Researcher: The target is a bacterial response regulatory domain-containing protein: MSVDGKLKILIVEDDEFLSGMYVTKFTLEGFVVNFAGDGEEGLRKAREVQPHLILLDVLLPKRDGFEVLQELKKDASTRSIPVILLTNLSQESDIKKGRELGAEDYLVKAYNIPSEVVAKVKARLGISMSAPHLPA

The starting nanobody, numbered sequentially, is: DVQLVESGGGLVQAGGSLRLSCAASGFTLSKSATYWGRQAPGKGREWVSGIGKSGDRRAYASSVKGRFTISRDNAKNTLYLQMNNLKPEDTALYYCAKLDVNEKYDHIYWGQGTQVTVSS

Here is the predicted structure of the unmutated complex.
């Protein structure tokens, strides 16, 4: 459920500058935003906060993003939360792995400027909000 | 208490320059990422620029890249935005912001803003 009617986003990213930039951008767009700086914290906050969407880097300390994604999809309390991967890993095999593990989308940082990432998250959530058709 | 106070706004002709300041108190700029945002009349808020806690990473919205420069003076605990080649579409209330990642909820502290008006 949204807080104050606002949708919740969890950002899992170990780069403080990038995470702060995305937290700021999404807050300005009207979202409630939570942040995790490593994969273990990401898992904990996903369970606690129950965000409407998770933006997840793959290269993370403690537990990498593929491991986090796998755990999120195994756990009944979090498996329905859409996860968009945002990462520097750009090989076809990495992209395929992310999708096979259940990522909603896979965004390569080098090809997606922050404003484009925000737009894609809004589109995914706006499609979910604008129709009686709930996300799958 | 965390406080952010902007100054340096004003009326300027297109093509001109302004330097905005954001005086920070209650925290150390060099230990936090900080940002500039703006809100034009009748429009939503726009992220403008950010600087990481080390100062080595800086980012800009595409609409201002090449014209605006974010910087800070750690001794004065002050964040700056140098705005060159100003355009009428840069007219907005400019505010600085800080993210506090040490709270239970992630919080953004905002300044009150300083008005920039660019005449054609």
């Amino acid at each position: 459920m949204s807080v104050d009617g606002k949708l919740k986003i969890l950002i899992v990213e170990d780069d403080e500058f990038l995470s702060g930039m995305y937290v700021t951008k999404f807050t300005l767009e009207g979202f409630v935003v939570n942040f995790a700086g490593d994969g273990e914290e990401g898992l904990r906050k996903a369970r606690e906060v129950q965000p409407h969407l998770i933006l997840l880097d793959v290269l993370l300390p403690k537990r990498d993003g593929f491991e986090v994604l796998q755990e999120l999809k195994k756990d009944a309390s979090t498996r329905s939360i859409p996860v968009i991967l945002l990462t520097n890993l750009s090989q076809e095999s990495d992209i395929k792995k992310g999708r096979e593990l259940g990522a909603e989308d896979y965004l390569v940082k080098a090809y997606n400027i922050p404003s484009e990432v925000v737009a894609k998250v809004k589109a995914r959530l706006g499609i979910s909000m604008s129709a009686p058709h709930l996300p799958a | 208490d965390v406080q952010l106070v902007e100054s340096g706004g004003g009326l300027v002709q297109a093509g001109g320059s302004l330097r905005l300041s954001c005086a920070a108190s209650g925290f150390t700029l060099s230990k936090s990422a900080t940002y500039w945002g703006r809100q034009a009349p009748g429009k939503g808020r726009e992220w403008v620029s950010g600087i990481g806690k080390s100062g080595d990473r800086r980012a800009y919205a595409s609409s201002v890249k090449g014209r605006f420069t974010i910087s800070r003076d750690n001794a004065k605990n002050t964040l700056y935005l140098q705005m060159n080649n100003l355009k009428p579409e840069d007219t907005a209330l400019y505010y600085c912001a800080k993210l506090d990642v040490n709270e239970k909820y992630d919080h953004i502290y905002w300044g009150q803003g300083t008005q920039v008006t660019v005449s054609s």

Modeller: All structures and binding changes here come from computed predictions of each variant's interface, not from measurements.

Researcher: The first trial swaps binder Tyr35 to Met and Arg57 to Met. Tyr35 hydrogen-bonds to the backbone of target Gly20 and Met21 and touches Thr24; Arg57 salt-bridges target Asp15 and lies against Phe17. What is expected?

Modeller: Binding is likely much impaired, so the start remains the parent sequence. No reliable pose emerges, plausibly because methionine replaces neither polar interaction.

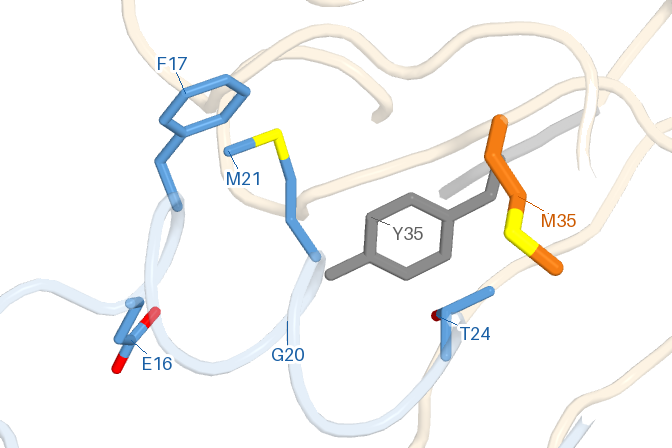
Tyr35 to Met beside target Gly20, Met21 and Thr24, with the old side chain gray, the new orange and target residues blue. Only one of the repeated predictions is pictured each time, with dashes for its possible hydrogen bonds; the description keeps to bonds found in a majority of the models.

Researcher: Do Leu99 to Asn and Tyr105 to Pro reduce binding? Leu99 touches target Val23, and Tyr105 grazes Asn34.

Modeller: No, predicted binding holds, and the parent sequence stays. Asn99 hydrogen-bonds to target Thr24 and the Gly20 backbone, while Pro105 meets Phe35. Packing lost elsewhere may offset these gains.

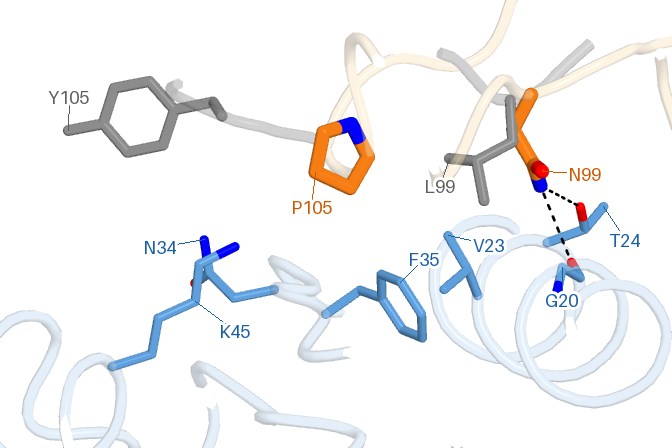
Leu99 to Asn and Tyr105 to Pro, with target Gly20, Thr24 and Phe35.

Researcher: What's the likely effect of Leu99 to Ile and Ile108 to Leu? Both touch target Val23, and Ile108 also meets Thr27.

Modeller: Likely a gain, and both swaps carry forward. Ile99 keeps target Val23, while Leu108 rests against Thr24 and Thr27. Rearranged branching may fit this helix better while staying hydrophobic.

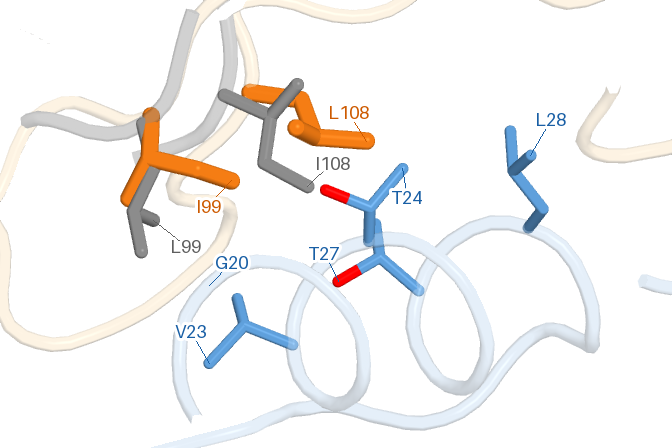
Leu99 to Ile and Ile108 to Leu, with target Val23, Thr24 and Thr27.

Researcher: How do Gly52 to Ile and Val101 to Met compare with the parent sequence? Gly52 grazes target Phe17; Val101 contacts Phe35.

Modeller: Binding is likely greatly impaired, with no dependable pose. A branched side chain replacing glycine might crowd target Phe17, though either swap could be responsible.

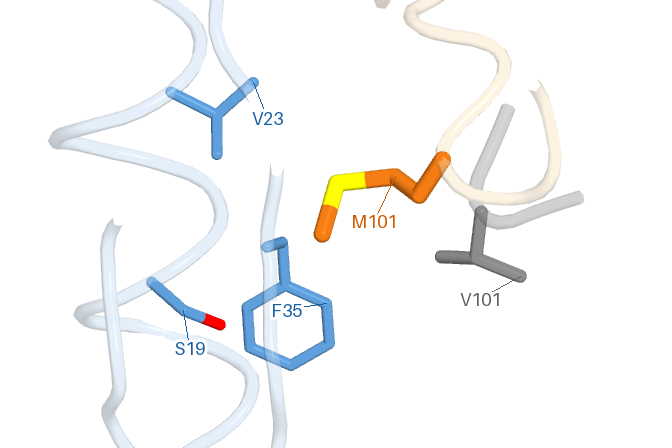
Val101 to Met, with target Ser19, Val23 and Phe35.

Researcher: Do Lys53 to Tyr, Arg57 to Val and His107 to Val reduce binding? Lys53 and Arg57 pair with target Glu16 and Asp15; His107 has no steady partner.

Modeller: Yes, predicted binding falls sharply, and the placement is uncertain. Removing two positive charges facing an acidic patch is the probable cause.

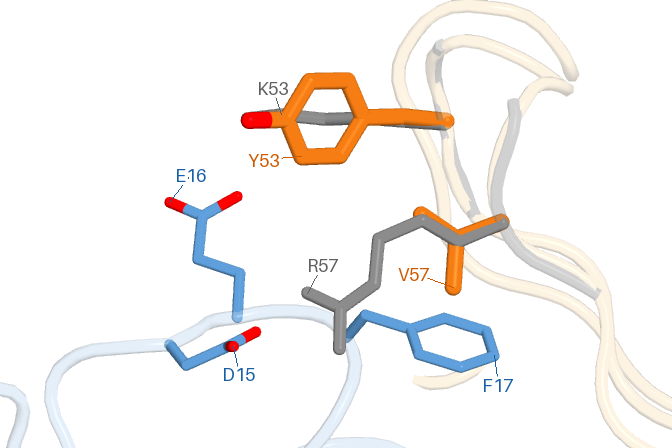
Lys53 to Tyr and Arg57 to Val, overlaid on the earlier pose, with target Asp15, Glu16 and Phe17.

Researcher: What might Ala33 to Ile, Val101 to Tyr and Asp106 to Ala do? Ala33 has no steady contact, Val101 touches target Phe35, and Asp106 skims Lys6.

Modeller: Likely a gain in binding, and all three join the parent sequence. The pose shifts: Ile33 reaches target Glu16 and Phe17, Tyr101 keeps Phe35, and Ala106 hydrogen-bonds with target Val33, backbone to backbone. Added helix packing and strand pairing may both help.

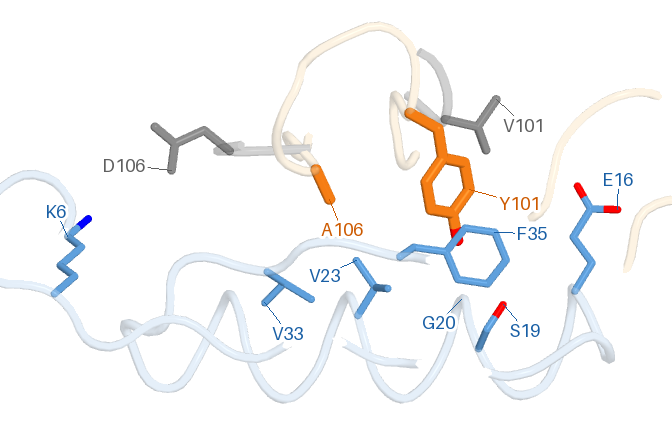
Val101 to Tyr and Asp106 to Ala, with target Lys6, Val33 and Phe35.

Researcher: Starting from those contacts, what is expected of Ile33 to Pro, Tyr101 to Leu and Ala106 to Ile?

Modeller: Likely impaired binding. All three still touch the target, but the pose moves and hydrogen bonds to target Val33 and Asn34 disappear. Binder Glu103 also approaches target Glu41, so repulsion may add to the cost.

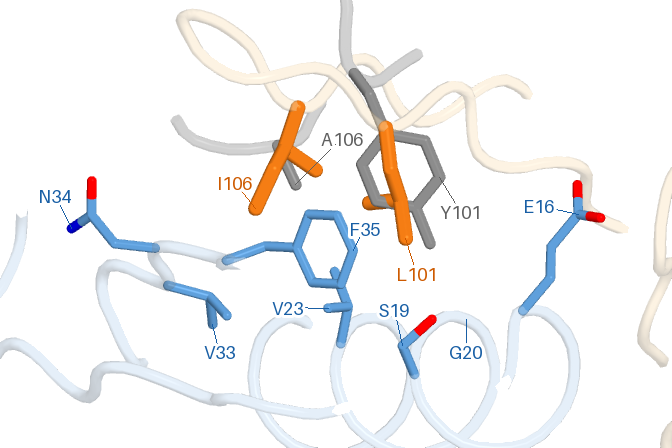
Tyr101 to Leu and Ala106 to Ile, with target Val23, Val33, Asn34 and Phe35.

Researcher: Do Ile33 to Thr, Tyr35 to Asn and Leu108 to Asp weaken binding? They line the target helix at Glu16 and Phe17, Gly20 and Met21, and Thr24 and Thr27, respectively.

Modeller: Yes, the predicted loss is large, and no convincing complex forms. Small polar or charged side chains probably cover this largely nonpolar face poorly.

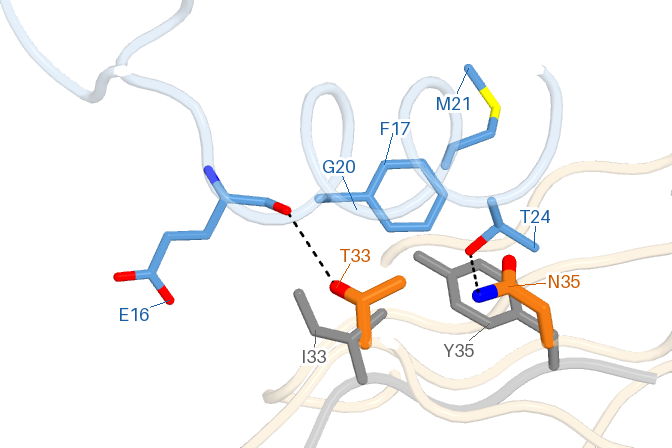
Ile33 to Thr and Tyr35 to Asn, with target Phe17, Gly20 and Met21.

Researcher: What's the likely effect of Gly50 to Leu, Ile51 to Trp and Arg57 to Lys? The first two graze target Phe17; Arg57 holds Asp15 and Phe17.

Modeller: Likely a large loss, without a trustworthy pose. Keeping the charge is not enough here: lysine may miss arginine's geometry, or the added bulk may disrupt CDR2.

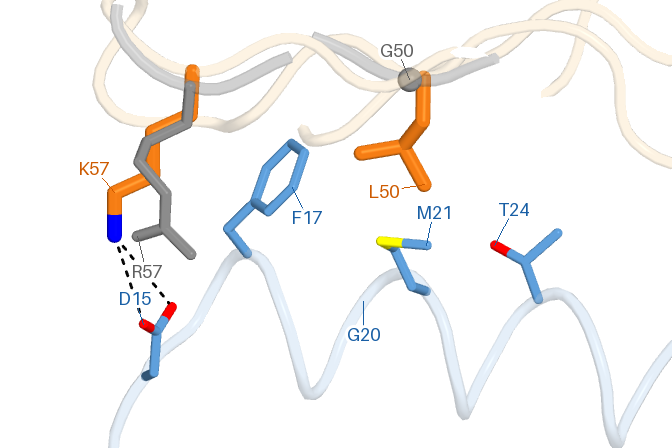
Gly50 to Leu and Arg57 to Lys, with target Asp15, Phe17 and Met21.

Researcher: How do Gly50 to Arg and Arg57 to Met fare, beside the same target Phe17 and Asp15?

Modeller: Binding is likely far weaker, and the arrangement is unresolved. Arginine at binder position 50 apparently cannot stand in for the lost salt bridge.

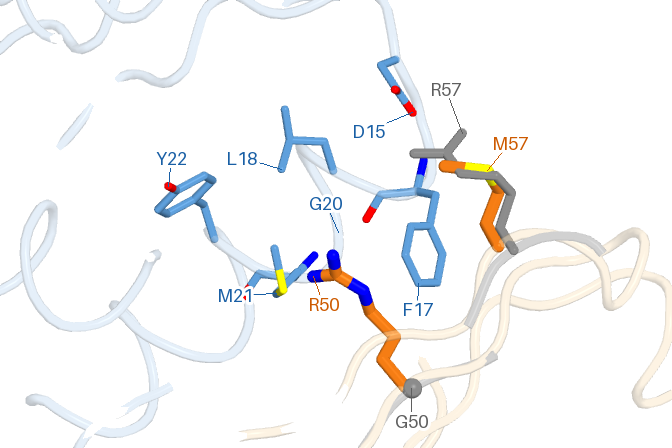
Gly50 to Arg and Arg57 to Met, overlaid on the earlier pose, with target Asp15, Phe17 and Met21.

Researcher: Do Tyr35 to Leu, Arg57 to Leu and Ala59 to Ile reduce binding? Tyr35 bonds to the target helix backbone, Arg57 pairs with Asp15, and Ala59 touches Phe17.

Modeller: Yes, severely in the prediction, which settles on no pose. Leucine's side chain offers neither hydrogen bonds nor charge, which probably matters at both sites.

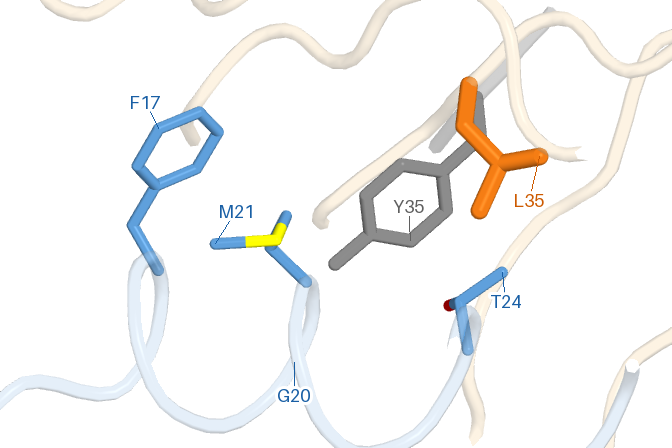
Tyr35 to Leu, with target Gly20, Met21 and Thr24.

Researcher: What might Gly50 to Phe, Ala59 to Ile and Lys104 to Thr do? Gly50 and Ala59 border target Phe17; Lys104 has a backbone hydrogen bond with Asn34.

Modeller: Likely a loss in binding. That bond survives and Phe50 and Ile59 contact target Phe17, but the pose shifts. Binder Trp47 loses target Thr24 and Lys25, and binder Lys53 loses its salt bridge, suggesting that bulk displaces useful neighbours.

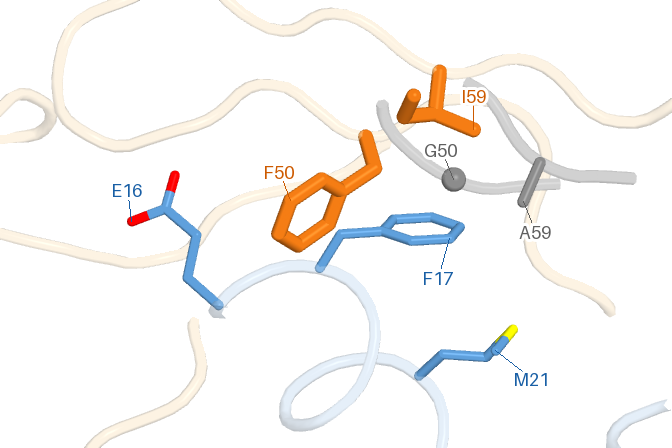
Gly50 to Phe and Ala59 to Ile, with target Glu16, Phe17 and Met21.

Researcher: What is expected of Gly50 to Ile, Ile99 to Leu and Lys104 to Glu? Gly50 skims target Phe17, Ile99 covers Gly20 and Val23, and Lys104 bonds with Asn34.

Modeller: Likely impaired binding. Leu99 and Glu104 keep those contacts, and Ile50 meets target Phe17 and Met21. However, binder Arg45 and Trp47 lose target Leu28 and Thr24, respectively, so filling position 50 may again unseat the framework.

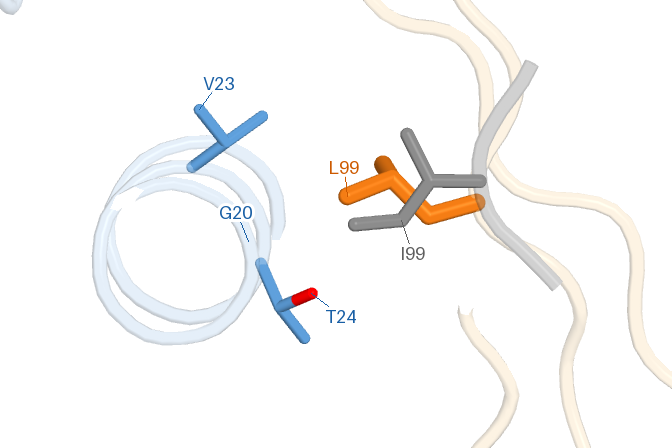
Ile99 to Leu, with target Gly20, Val23 and Thr24.

Researcher: Do Ile51 to Tyr, Tyr101 to Asn and Tyr105 to Met reduce binding? Ile51 grazes target Phe17, Tyr101 touches Phe35, and Tyr105 spans Val3, Val32, Val33 and Asn34.

Modeller: Yes, modelled binding drops. Tyr51 and Asn101 keep the same partners, but Met105 retains only target Val32. Losing the broad ring there plausibly contributes.

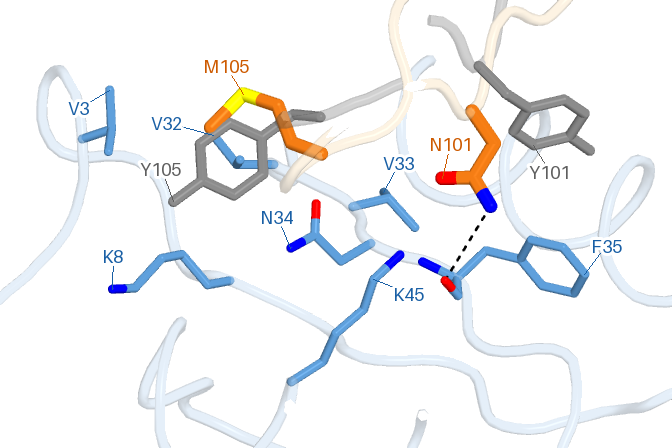
Tyr101 to Asn and Tyr105 to Met, with target Val3, Val32 and Phe35.

Researcher: What's the likely effect of Ile51 to Trp, Arg57 to Ile and Lys104 to Tyr? Ile51 skims target Phe17, Arg57 holds Asp15 and Phe17, and Lys104 bonds with Asn34.

Modeller: Likely a large loss, with no credible placement. The missing salt bridge is again a suspect, though tryptophan's bulk could contribute.

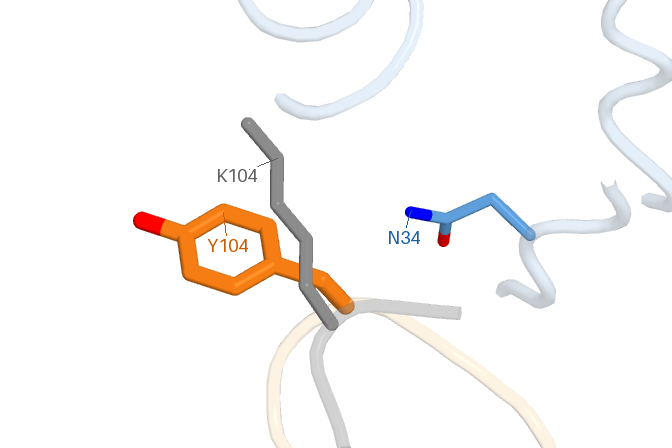
Lys104 to Tyr, overlaid on the earlier pose, with target Asn34.

Researcher: How do Thr34 to Met, Gly52 to Ser and Arg58 to Thr compare? Thr34 has no steady target contact; the others brush target Phe17.

Modeller: Binding is likely improved, and all three enter the parent sequence. Ser52 now rests against target Phe17, perhaps fitting where isoleucine is too large. Met34 and Thr58 gain no contacts, though indirect effects remain possible.

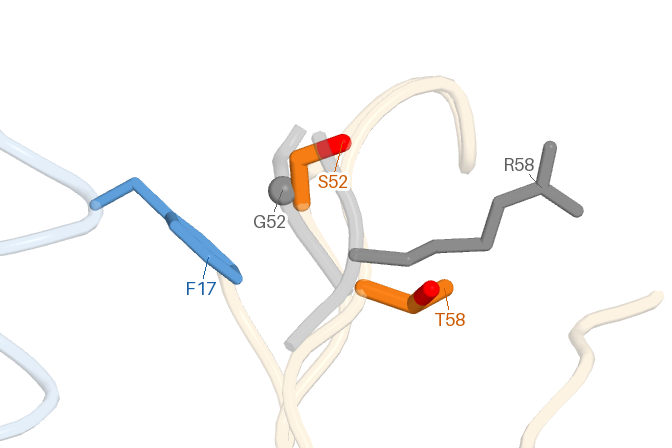
Gly52 to Ser and Arg58 to Thr, with target Phe17.

Researcher: Do Tyr101 to Phe and Tyr105 to Ser reduce binding? Tyr101 touches target Phe35; Tyr105 now covers Val3, Lys8, Val32 and Val49.

Modeller: Yes, predicted binding declines. Phe101 keeps target Phe35 and adds Val23, but Ser105 makes no lasting contact, probably being too short for that patch.

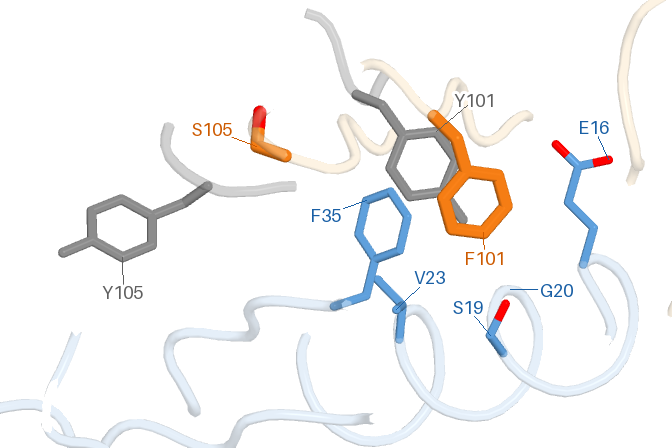
Tyr101 to Phe and Tyr105 to Ser, with the old binder overlaid on the new pose, beside target Val23 and Phe35.

Researcher: What might Lys31 to Asp and Lys104 to Arg do? Lys31 lacks a steady partner; Lys104 has its backbone bond with target Asn34.

Modeller: Likely no real change, so neither is kept. Asp31 still has no steady contact and Arg104 preserves the bond, which seems indifferent to the side chain.

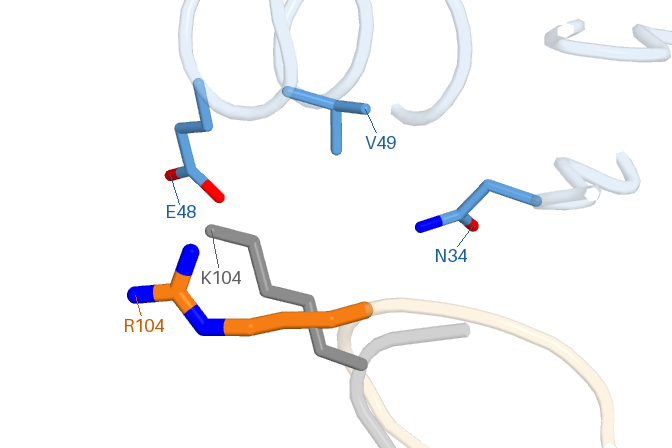
Lys104 to Arg, with target Asn34, Glu48 and Val49.

Researcher: Which design is best overall?

Modeller: The one carrying Ile33, Met34, Ser52, Thr58, Ile99, Tyr101, Ala106 and Leu108, predicted to bind far better than the start: DVQLVESGGGLVQAGGSLRLSCAASGFTLSKSIMYWGRQAPGKGREWVSGISKSGDRTAYASSVKGRFTISRDNAKNTLYLQMNNLKPEDTALYYCAKIDYNEKYAHLYWGQGTQVTVSS

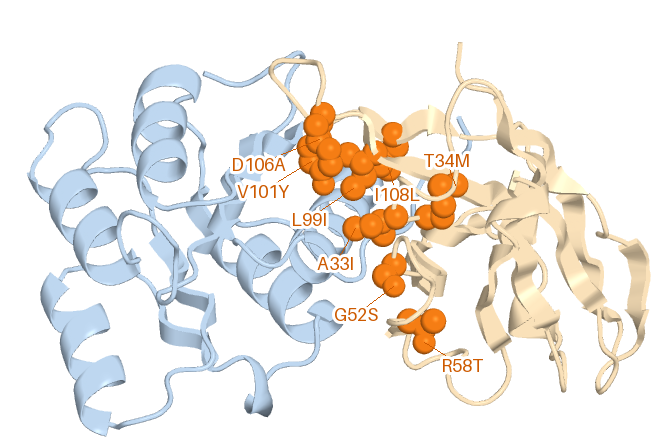
The final complex, target pale blue and binder pale orange, with side chains that differ from the start as orange spheres.

Researcher: What does this target want from a binder?

Modeller: Along the target helix, the predictions favor hydrophobic cover from binder Ile33, Trp47, Ile99, Leu108 and Trp110, with Tyr35 supplying a hydrogen bond. They favor positive Arg57 and Lys53 opposite target Asp15 and Glu16, and small residues at binder positions 50, 52 and 59 around target Phe17. At the target strand, they favor tyrosines at binder positions 101 and 105, plus backbone hydrogen bonds from position 104 and a small Ala106.

Because the swaps come in groups, individual roles remain inferences. Still, every trial replacing binder Tyr35 or Arg57 brings a large predicted loss. The predictions also discourage bulk at binder position 50, small polar replacements along the helix face, and shrinking Tyr105 once it covers its patch.